The target is a response regulator transcription factor from Salinibacterium, possibly a single domain of it.

Target sequence: MRLGPTVLLLRRQQDVAADTDALLDAGLTRRQADVLIALARTGGSNNELARELGMSESTVKKHLEGVFRVLQVTSRAAAVLQLRELTG

Starting nanobody, numbered sequentially along the chain: QVQLQESGGGLVQPGGSLRLSCAASGSSIRHYNVGWYRQPPGKQREWVATIYRNGKILYADSVKGRFAISRDNAKNTVYLQMNDLKPEDTAVYYCNAVWGEGQSWGQGTQVTVSS

The two are predicted to dock like this:
Amino acid sequence: MRLGPTVLLLRRQQDVAADTDALLDAGLTRRQADVLIALARTGGSNNELARELGMSESTVKKHLEGVFRVLQVTSRAAAVLQLRELTG
Amino acid sequence: QVQLQESGGGLVQPGGSLRLSCAASGSSIRHYNVGWYRQPPGKQREWVATIYRNGKILYADSVKGRFAISRDNAKNTVYLQMNDLKPEDTAVYYCNAVWGEGQSWGQGTQVTVSS
């Protein structure tokens, strides 16, 4: 049985909310979590993330620096891997 | 505002064990991600292990299976149990407490593994 588009969108929204909650529990701010989730989903540049999230490129960079500090990692790839560990 | 003090370092023979302590003051340790780092002689500081405030634990591959990080909220302390120590584990060990807007470091404790 195939689920309709509205149900799939709701399931996607529930997955993002659960990921956000786990990242907040791990010490990230809301905006840091938003940036990391978007990075993991798209692999985008700071510019691309900025456009998606409605913030400046410098603000994205600031949040990623915070993500690296909070997760105790040194790269974007390592941060994405830590997201999988913290949400899995 | 949280202040950290490491202790438990010393001289130990290869194959031996040590337990490092990271005692927090000024704030409850349970609110932070707490990591252990080490700086071997002449090398860059490297990550060892982290206990996140939600209780999740991660280790660097080089210490997995030999080291165990733990937290005792009642004593406001994070521990690093180090077993099967090797000369390569010789370093100054630092703990670090991190929250979304900042971080705090201890002053470090020396671990020396030598015959």

None of these binders has been made or tested, so every structure and every effect on binding is a prediction.

We begin with Tyr52Ser, in the nanobody's CDR2. For this binder, the mutation is predicted to hinder binding. An aromatic ring gives way to a small hydroxyl side chain, but neither version has a reliable pose on the target, so we cannot point to a lost contact. The starting sequence remains the parent, the best design so far and the one we mutate next.

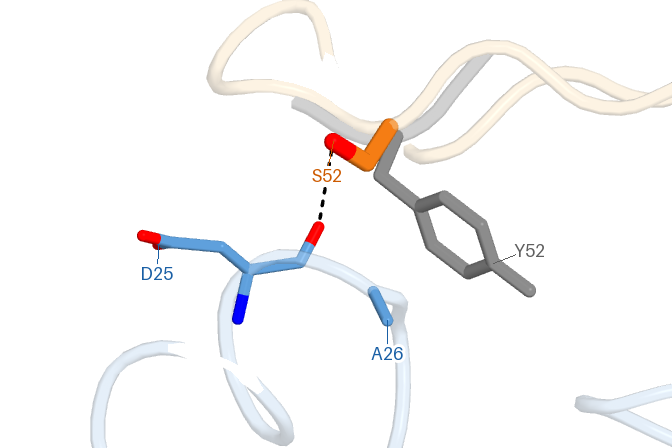
Tyr52Ser near target Asp25 and Ala26, with the old binder laid onto the new pose, the old side chain in gray, the new one in orange and target residues in blue. These views use one predicted model apiece and draw its polar contacts as dashes; the description keeps to bonds found in a majority of the models.

Next we combine Tyr52Phe with Trp99Asn and Gly100Trp in CDR3. The predicted outcome for engagement of the target is a loss. Position 52 gives up its hydroxyl, and the bulky tryptophan effectively moves one place along CDR3. The placement is still uncertain, so contacts offer no explanation, and we keep the parent.

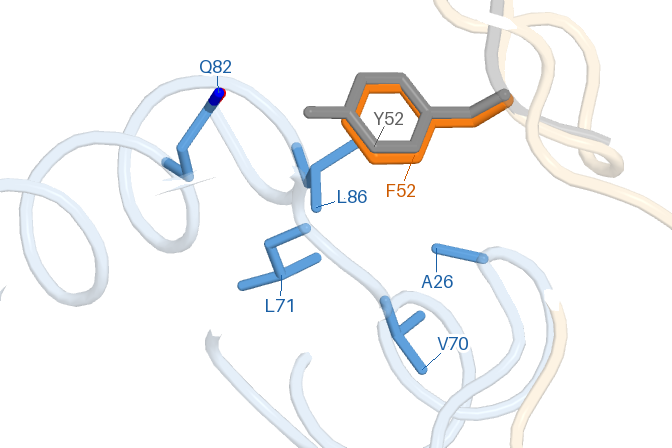
Tyr52Phe with target Ala26, Val70, Leu71, Gln82 and Leu86.

The outcome of Asn33Met in CDR1, together with Thr50Gln in CDR2, is a computed loss of binding. Both side chains get longer, and position 33 loses its amide. With no trustworthy pose before or after, we cannot say which change matters, and neither is kept.

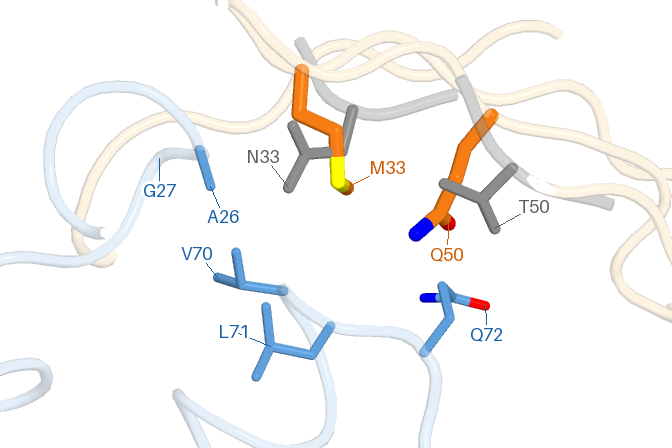
Asn33Met and Thr50Gln with target Ala26, Gly27, Val70, Leu71 and Gln72.

Now take Asn54Gln, Leu58Glu and Trp99Arg. Together they are expected to hinder binding. Two hydrophobic side chains become charged, one in CDR2 and one in CDR3, and the nanobody still has no definite place on the target. The parent stands.

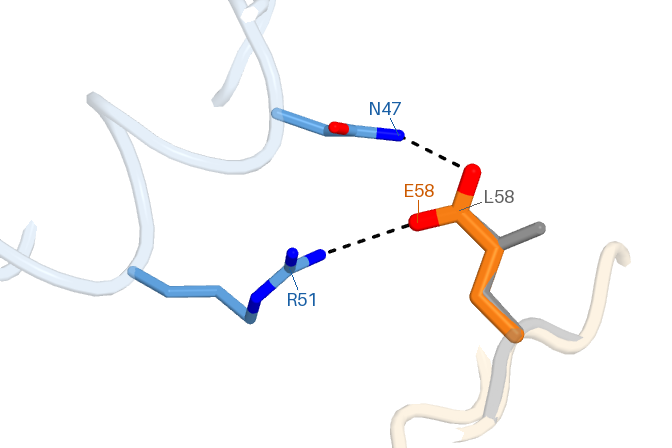
Leu58Glu near target Asn47 and Arg51, with the old binder laid onto the new pose.

With Val98Tyr alone, the modelled outcome for engagement is a loss. This puts a large ring right beside Trp99 in the binder's CDR3. Crowding is conceivable, but without a dependable pose that is only a guess, and we drop the mutation.

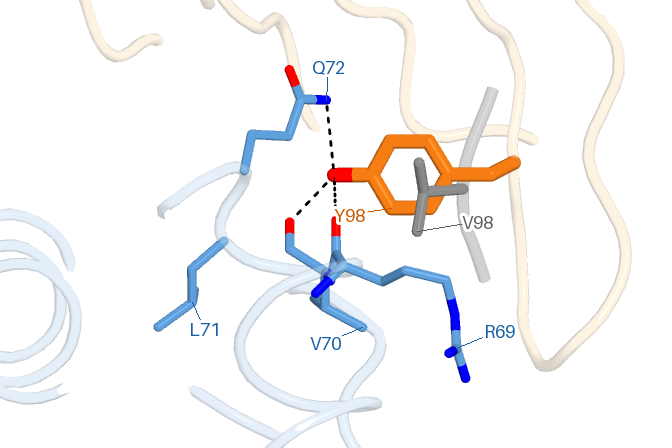
Val98Tyr with target Arg69, Val70, Leu71 and Gln72.

The outcome of Gly35Asn with Val98Gly is a predicted loss of binding. One position gains a side chain while the other loses its own. Again there is no credible interface to inspect, and the starting sequence stays the parent.

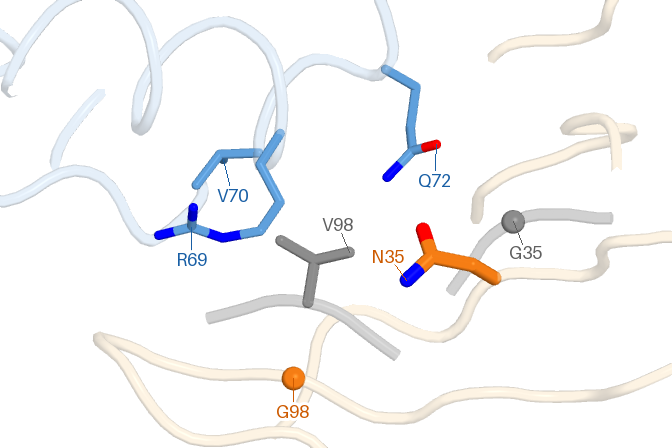
Val98Gly and Gly35Asn with target Arg69, Val70 and Gln72.

Then we pair Val98Ala with Trp99Val. For this binder, the pair is predicted to help binding greatly. We now have a defined pose, in which Ala98 rests against target Arg69 and Val99 against target Gly27. Glycine has no side chain, so a compact hydrophobic group can come right up to the backbone there. Perhaps the smaller residues let CDR3 sit close to the target, though we cannot divide the credit between them. This design becomes the parent.

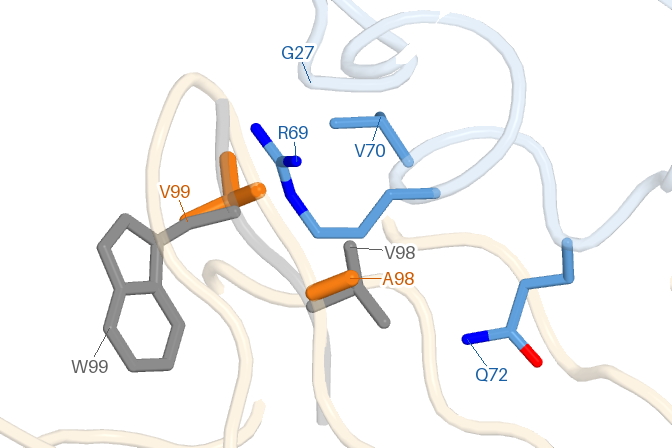
Val98Ala and Trp99Val with target Gly27, Arg69, Val70 and Gln72.

For Leu58Ser, in CDR2, the predicted outcome is essentially no change in engagement. The leucine only grazes target Gln82, and the serine does the same. Apparently the leucine contributes little, and a short polar group adds nothing in its place. We stay with the parent.

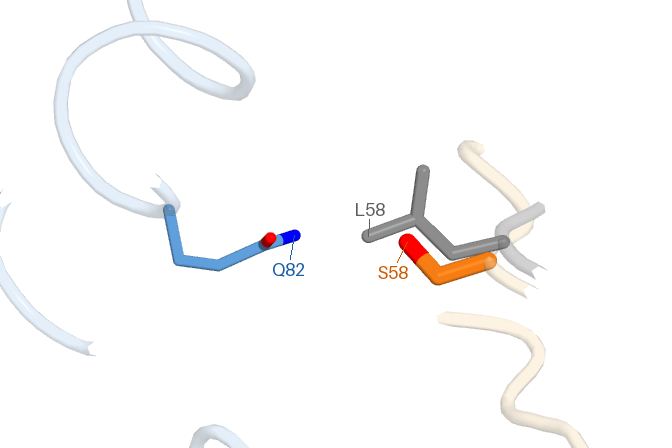
Leu58Ser with target Gln82.

The outcome of Asn33Gln with Val99Thr is a large computed loss of binding. In the parent, the side chain of Asn33 hydrogen-bonds to the backbone of target Ala26 and Val70, and its own backbone bonds to target Gln72. Glutamine carries the same amide one carbon farther out, which may spoil that fit. Threonine keeps valine's shape but brings a hydroxyl to the contact with target Gly27. Either could be why the pose becomes unreliable, and both are discarded.

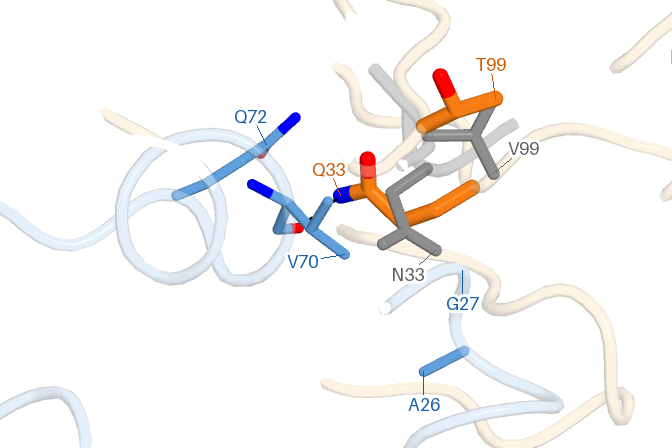
Asn33Gln and Val99Thr with target Ala26, Gly27, Val70 and Gln72.

Back at position 58, we try Leu58Arg. This mutation is predicted to help binding. Where leucine just brushes target Gln82, arginine packs against it and also hydrogen-bonds to the backbone of target Leu71 and Gln72, at the end of a helix. Backbone carbonyls are natural partners for arginine's guanidinium group. Since serine makes no difference here, the gain seems to need both reach and hydrogen-bond donors. We carry Arg58 forward in the new parent.

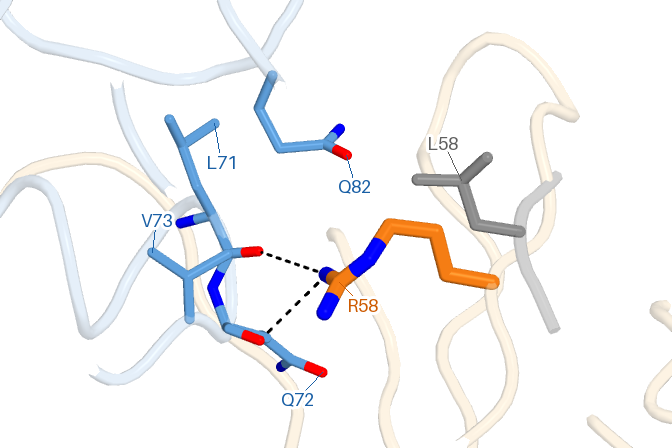
Leu58Arg with target Leu71, Gln72, Val73 and Gln82.

Staying in CDR2, we make Arg53Ser and Lys56Tyr. The modelled outcome for engagement is a loss. Arg53 hydrogen-bonds to the backbone of target Asp25 and lies along target Asp25, Ala26 and Gly27; serine keeps the bond but gives up the packing. Tyr56 still packs against target Glu85, but offers a neutral hydrogen bond where lysine makes a salt bridge. Lost surface and lost charge pairing are both plausible causes, and the parent is unchanged.

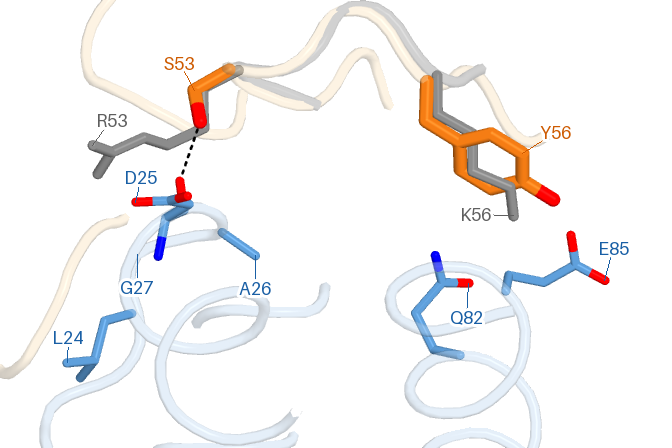
Arg53Ser and Lys56Tyr with target Leu24, Asp25, Ala26, Gly27, Gln82 and Glu85.

The next design has a mutation in each CDR: His31Asp, Thr50Met and Gly102Glu. The outcome is a predicted gain in binding. Position 31 has no lasting contact before or after, and position 102 loses a faint touch on target Arg69. Met50 gives up threonine's hydrogen bond to target Gln72 but still packs against it.

Around them, the interface rearranges. The binder's framework Trp47 now packs against target Gln72 and hydrogen-bonds to it, and binder Tyr52 gains packing on target Ala26. Meanwhile, the backbones of binder Asn33 and Gly35 let go of Gln72, and Tyr52 loses a bond to the backbone of target Leu71. Methionine may favor a better seat for Gln72, but the two added negative charges could matter too. All three mutations go into the new parent.

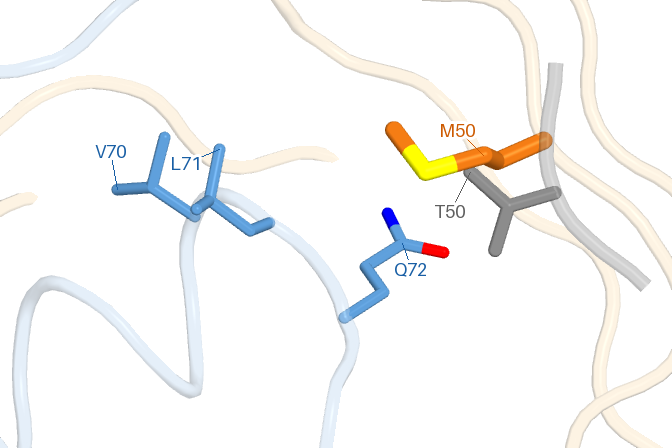
Thr50Met with target Val70, Leu71 and Gln72.

Now consider Asn33Ser with Arg53His. For this binder, the pair is expected to hinder binding severely. Asn33 bridges the backbones of target Ala26 and Val70, whereas serine holds only Val70. Arg53, which in this parent bonds to the backbones of both target Leu24 and Asp25, becomes a histidine that bonds only to Asp25. Binder Tyr52 also loses its packing on target Ala26.

There is new packing from Ser33, His53 and Met50, and binder Asn54 forms a backbone-to-backbone bond with target Asp25. These evidently do not compensate, which suggests that side chains tying two backbone sites together are especially valuable here. We keep the parent.

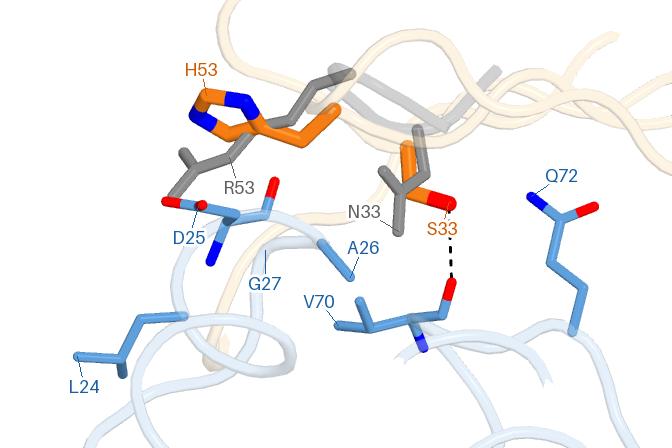
Arg53His and Asn33Ser with target Leu24, Asp25, Ala26, Gly27, Val70 and Gln72.

For Ile29Val, Tyr52Phe and Ala98Val together, the predicted outcome is no real change in engagement. Position 29 makes no persistent contact either way. Phe52 keeps the tyrosine's packing against target Ala26, Leu71 and Leu86, but cannot make its hydrogen bond to target Gln82. Val98 presses on target Arg69 and Val70, which alanine only skims, while binder Gln103 loses its contact with Arg69. Small gains and losses may be cancelling. Still, restoring Val98 is tolerated in this setting, which hints that replacing Trp99 matters more to the earlier CDR3 gain. The parent stays.

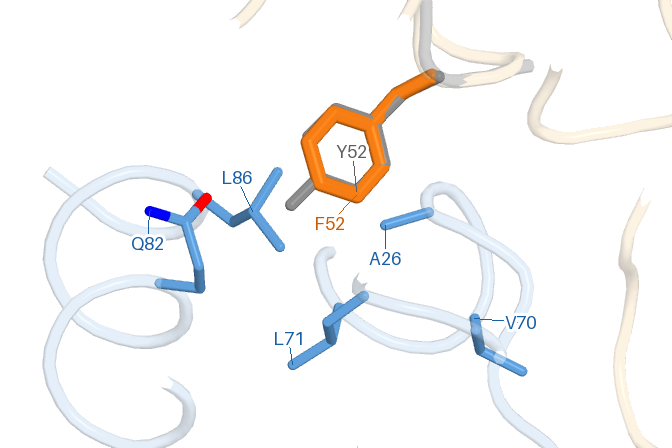
Tyr52Phe with target Ala26, Val70, Leu71, Gln82 and Leu86.

The outcome of Met50Arg with Gly100Asn is a large predicted loss of binding, and the pose is no longer dependable. In the parent, Gly100 uses its backbone to hydrogen-bond to the backbone of target Gly27 and to target Gln32. Such a close approach may leave no room for a side chain. Arginine at 50, meanwhile, puts a charge where methionine packs against target Gln72. We cannot separate the two effects, and we keep neither mutation.

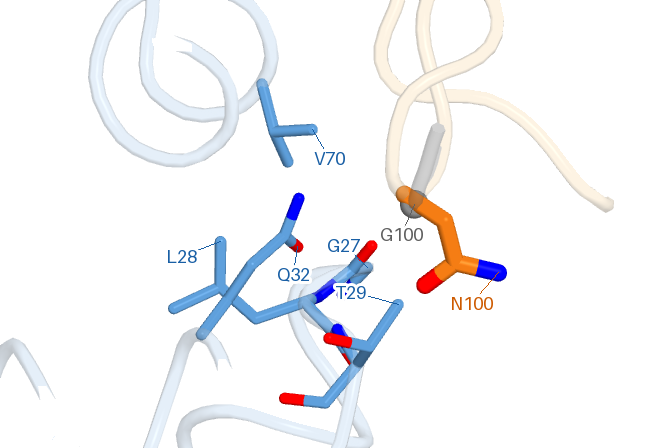
Gly100Asn with target Gly27, Leu28, Thr29, Gln32 and Val70, the variant laid onto the parent's pose.

We turn to Gly35His with Arg53Lys. These are computed to hinder binding sharply, and the nanobody's placement becomes uncertain. Gly35 lies just within touching distance of target Gln72, so a histidine ring could crowd that residue. Lysine preserves the charge at 53 but lacks the broad, forked group with which arginine can span the backbones of target Leu24 and Asp25. Either explanation is possible, and the parent is retained.

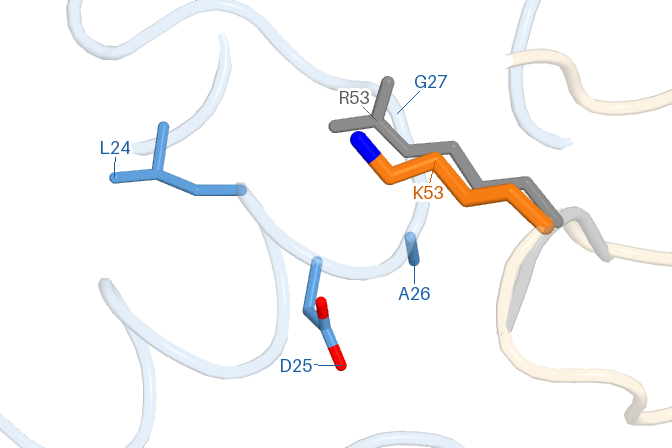
Arg53Lys with target Leu24, Asp25, Ala26 and Gly27.

With Asn33Arg and Gly35Val, the modelled outcome for engagement is a heavy loss. Arginine can donate hydrogen bonds, but it is probably too long for the spot where Asn33 links target Ala26 and Val70. Valine adds branched bulk next to target Gln72. No convincing pose remains to tell us which is responsible, and we set both aside.

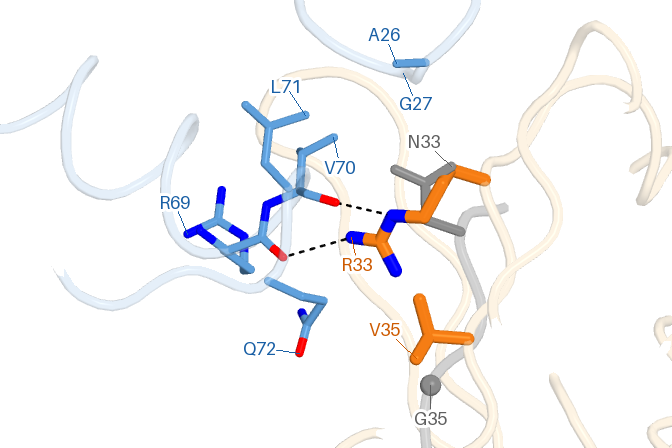
Asn33Arg and Gly35Val with target Ala26, Gly27, Arg69, Val70, Leu71 and Gln72.

The outcome of Lys56Arg is no real change in predicted binding. In this parent, the lysine hydrogen-bonds to the backbone of target Leu86. Arginine bonds to the backbone of target Glu85 instead and packs against Leu86, while elsewhere binder Glu101 loses its salt bridge with target Lys62. It looks like an even trade, with either long, positive side chain serving at this edge of the site. Lys56 stays.

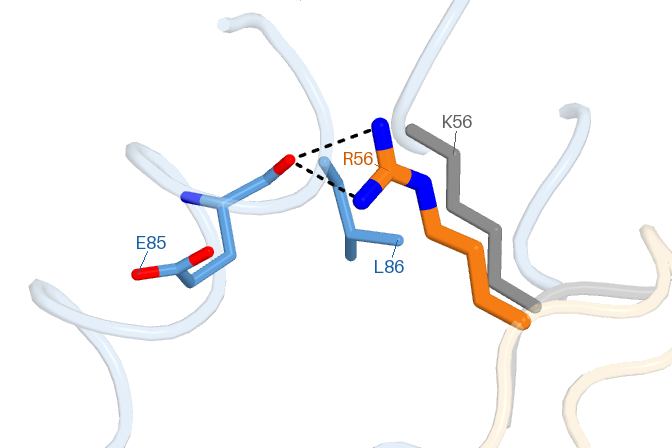
Lys56Arg with target Glu85 and Leu86.

Now we revisit Tyr52Ser, this time on the current parent. For this binder, it is predicted to hinder binding greatly. Tyr52 fits its ring against target Ala26, Leu71 and Leu86 and hydrogen-bonds to target Gln82. Serine has a hydroxyl but cannot cover that hydrophobic patch, and the pose loses its definition. Because this is a single mutation, we can assign the loss to position 52. And because the design with Phe52 holds its ground on this same parent, the ring probably matters more than the hydroxyl. We keep the tyrosine.

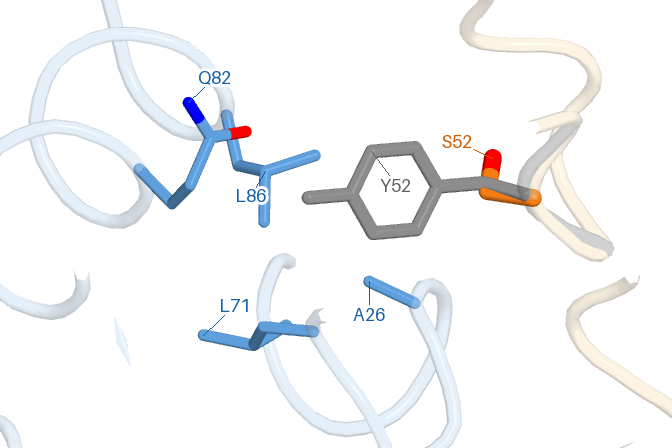
Tyr52Ser with target Ala26, Leu71, Gln82 and Leu86, the variant laid onto the parent's pose.

That leaves the parent carrying His31Asp, Thr50Met, Leu58Arg, Val98Ala, Trp99Val and Gly102Glu as the best design overall. It is predicted to bind far better than the starting nanobody, and its modelled interface is well defined.

Its sequence is: QVQLQESGGGLVQPGGSLRLSCAASGSSIRDYNVGWYRQPPGKQREWVAMIYRNGKIRYADSVKGRFAISRDNAKNTVYLQMNDLKPEDTAVYYCNAAVGEEQSWGQGTQVTVSS

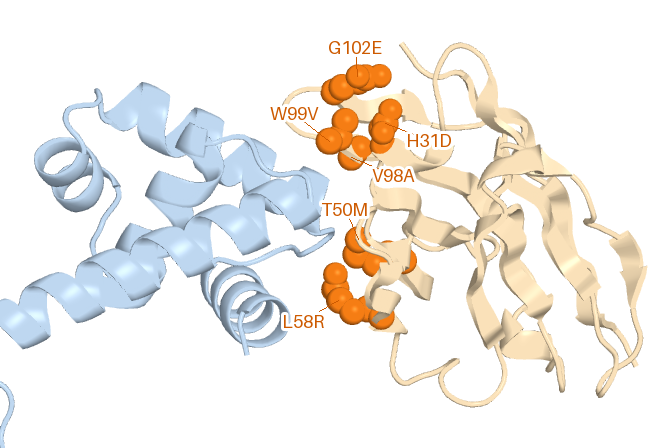
The whole final complex, with the target in pale blue, the binder in pale orange and the side chains that differ from the start as orange spheres.

So what does this target want from a binder? The predictions favor hydrogen bonds to its exposed backbone, made by side chains of the proper length. That means asparagine at binder position 33, bridging target Ala26 and Val70, and arginine at 53, reaching target Leu24 and Asp25. It also means arginine at 58, which bonds to the backbone of target Leu71 and Gln72 and engages target Gln82. Lysine or arginine serves at 56, near target Glu85 and Leu86.

They also favor an aromatic ring at binder position 52, covering target Ala26, Leu71 and Leu86, and a snug seat for target Gln72 against binder Tyr37, Trp47 and Met50. In CDR3 they favor compact residues: alanine or valine at 98, valine at 99 against target Gly27, and glycine at 100 for backbone hydrogen bonds. Beyond these, binder Glu101 pairs with target Lys62, and binder Gln103 rests on target Arg69.

The clearest thing to avoid is stripping the ring from binder position 52. The other warnings come from combined mutations and are less certain: replacing Asn33 or Arg53, even with a close relative, adding side chains at Gly35 or Gly100, putting a charge at 50, or placing a bulky or polar residue at 99.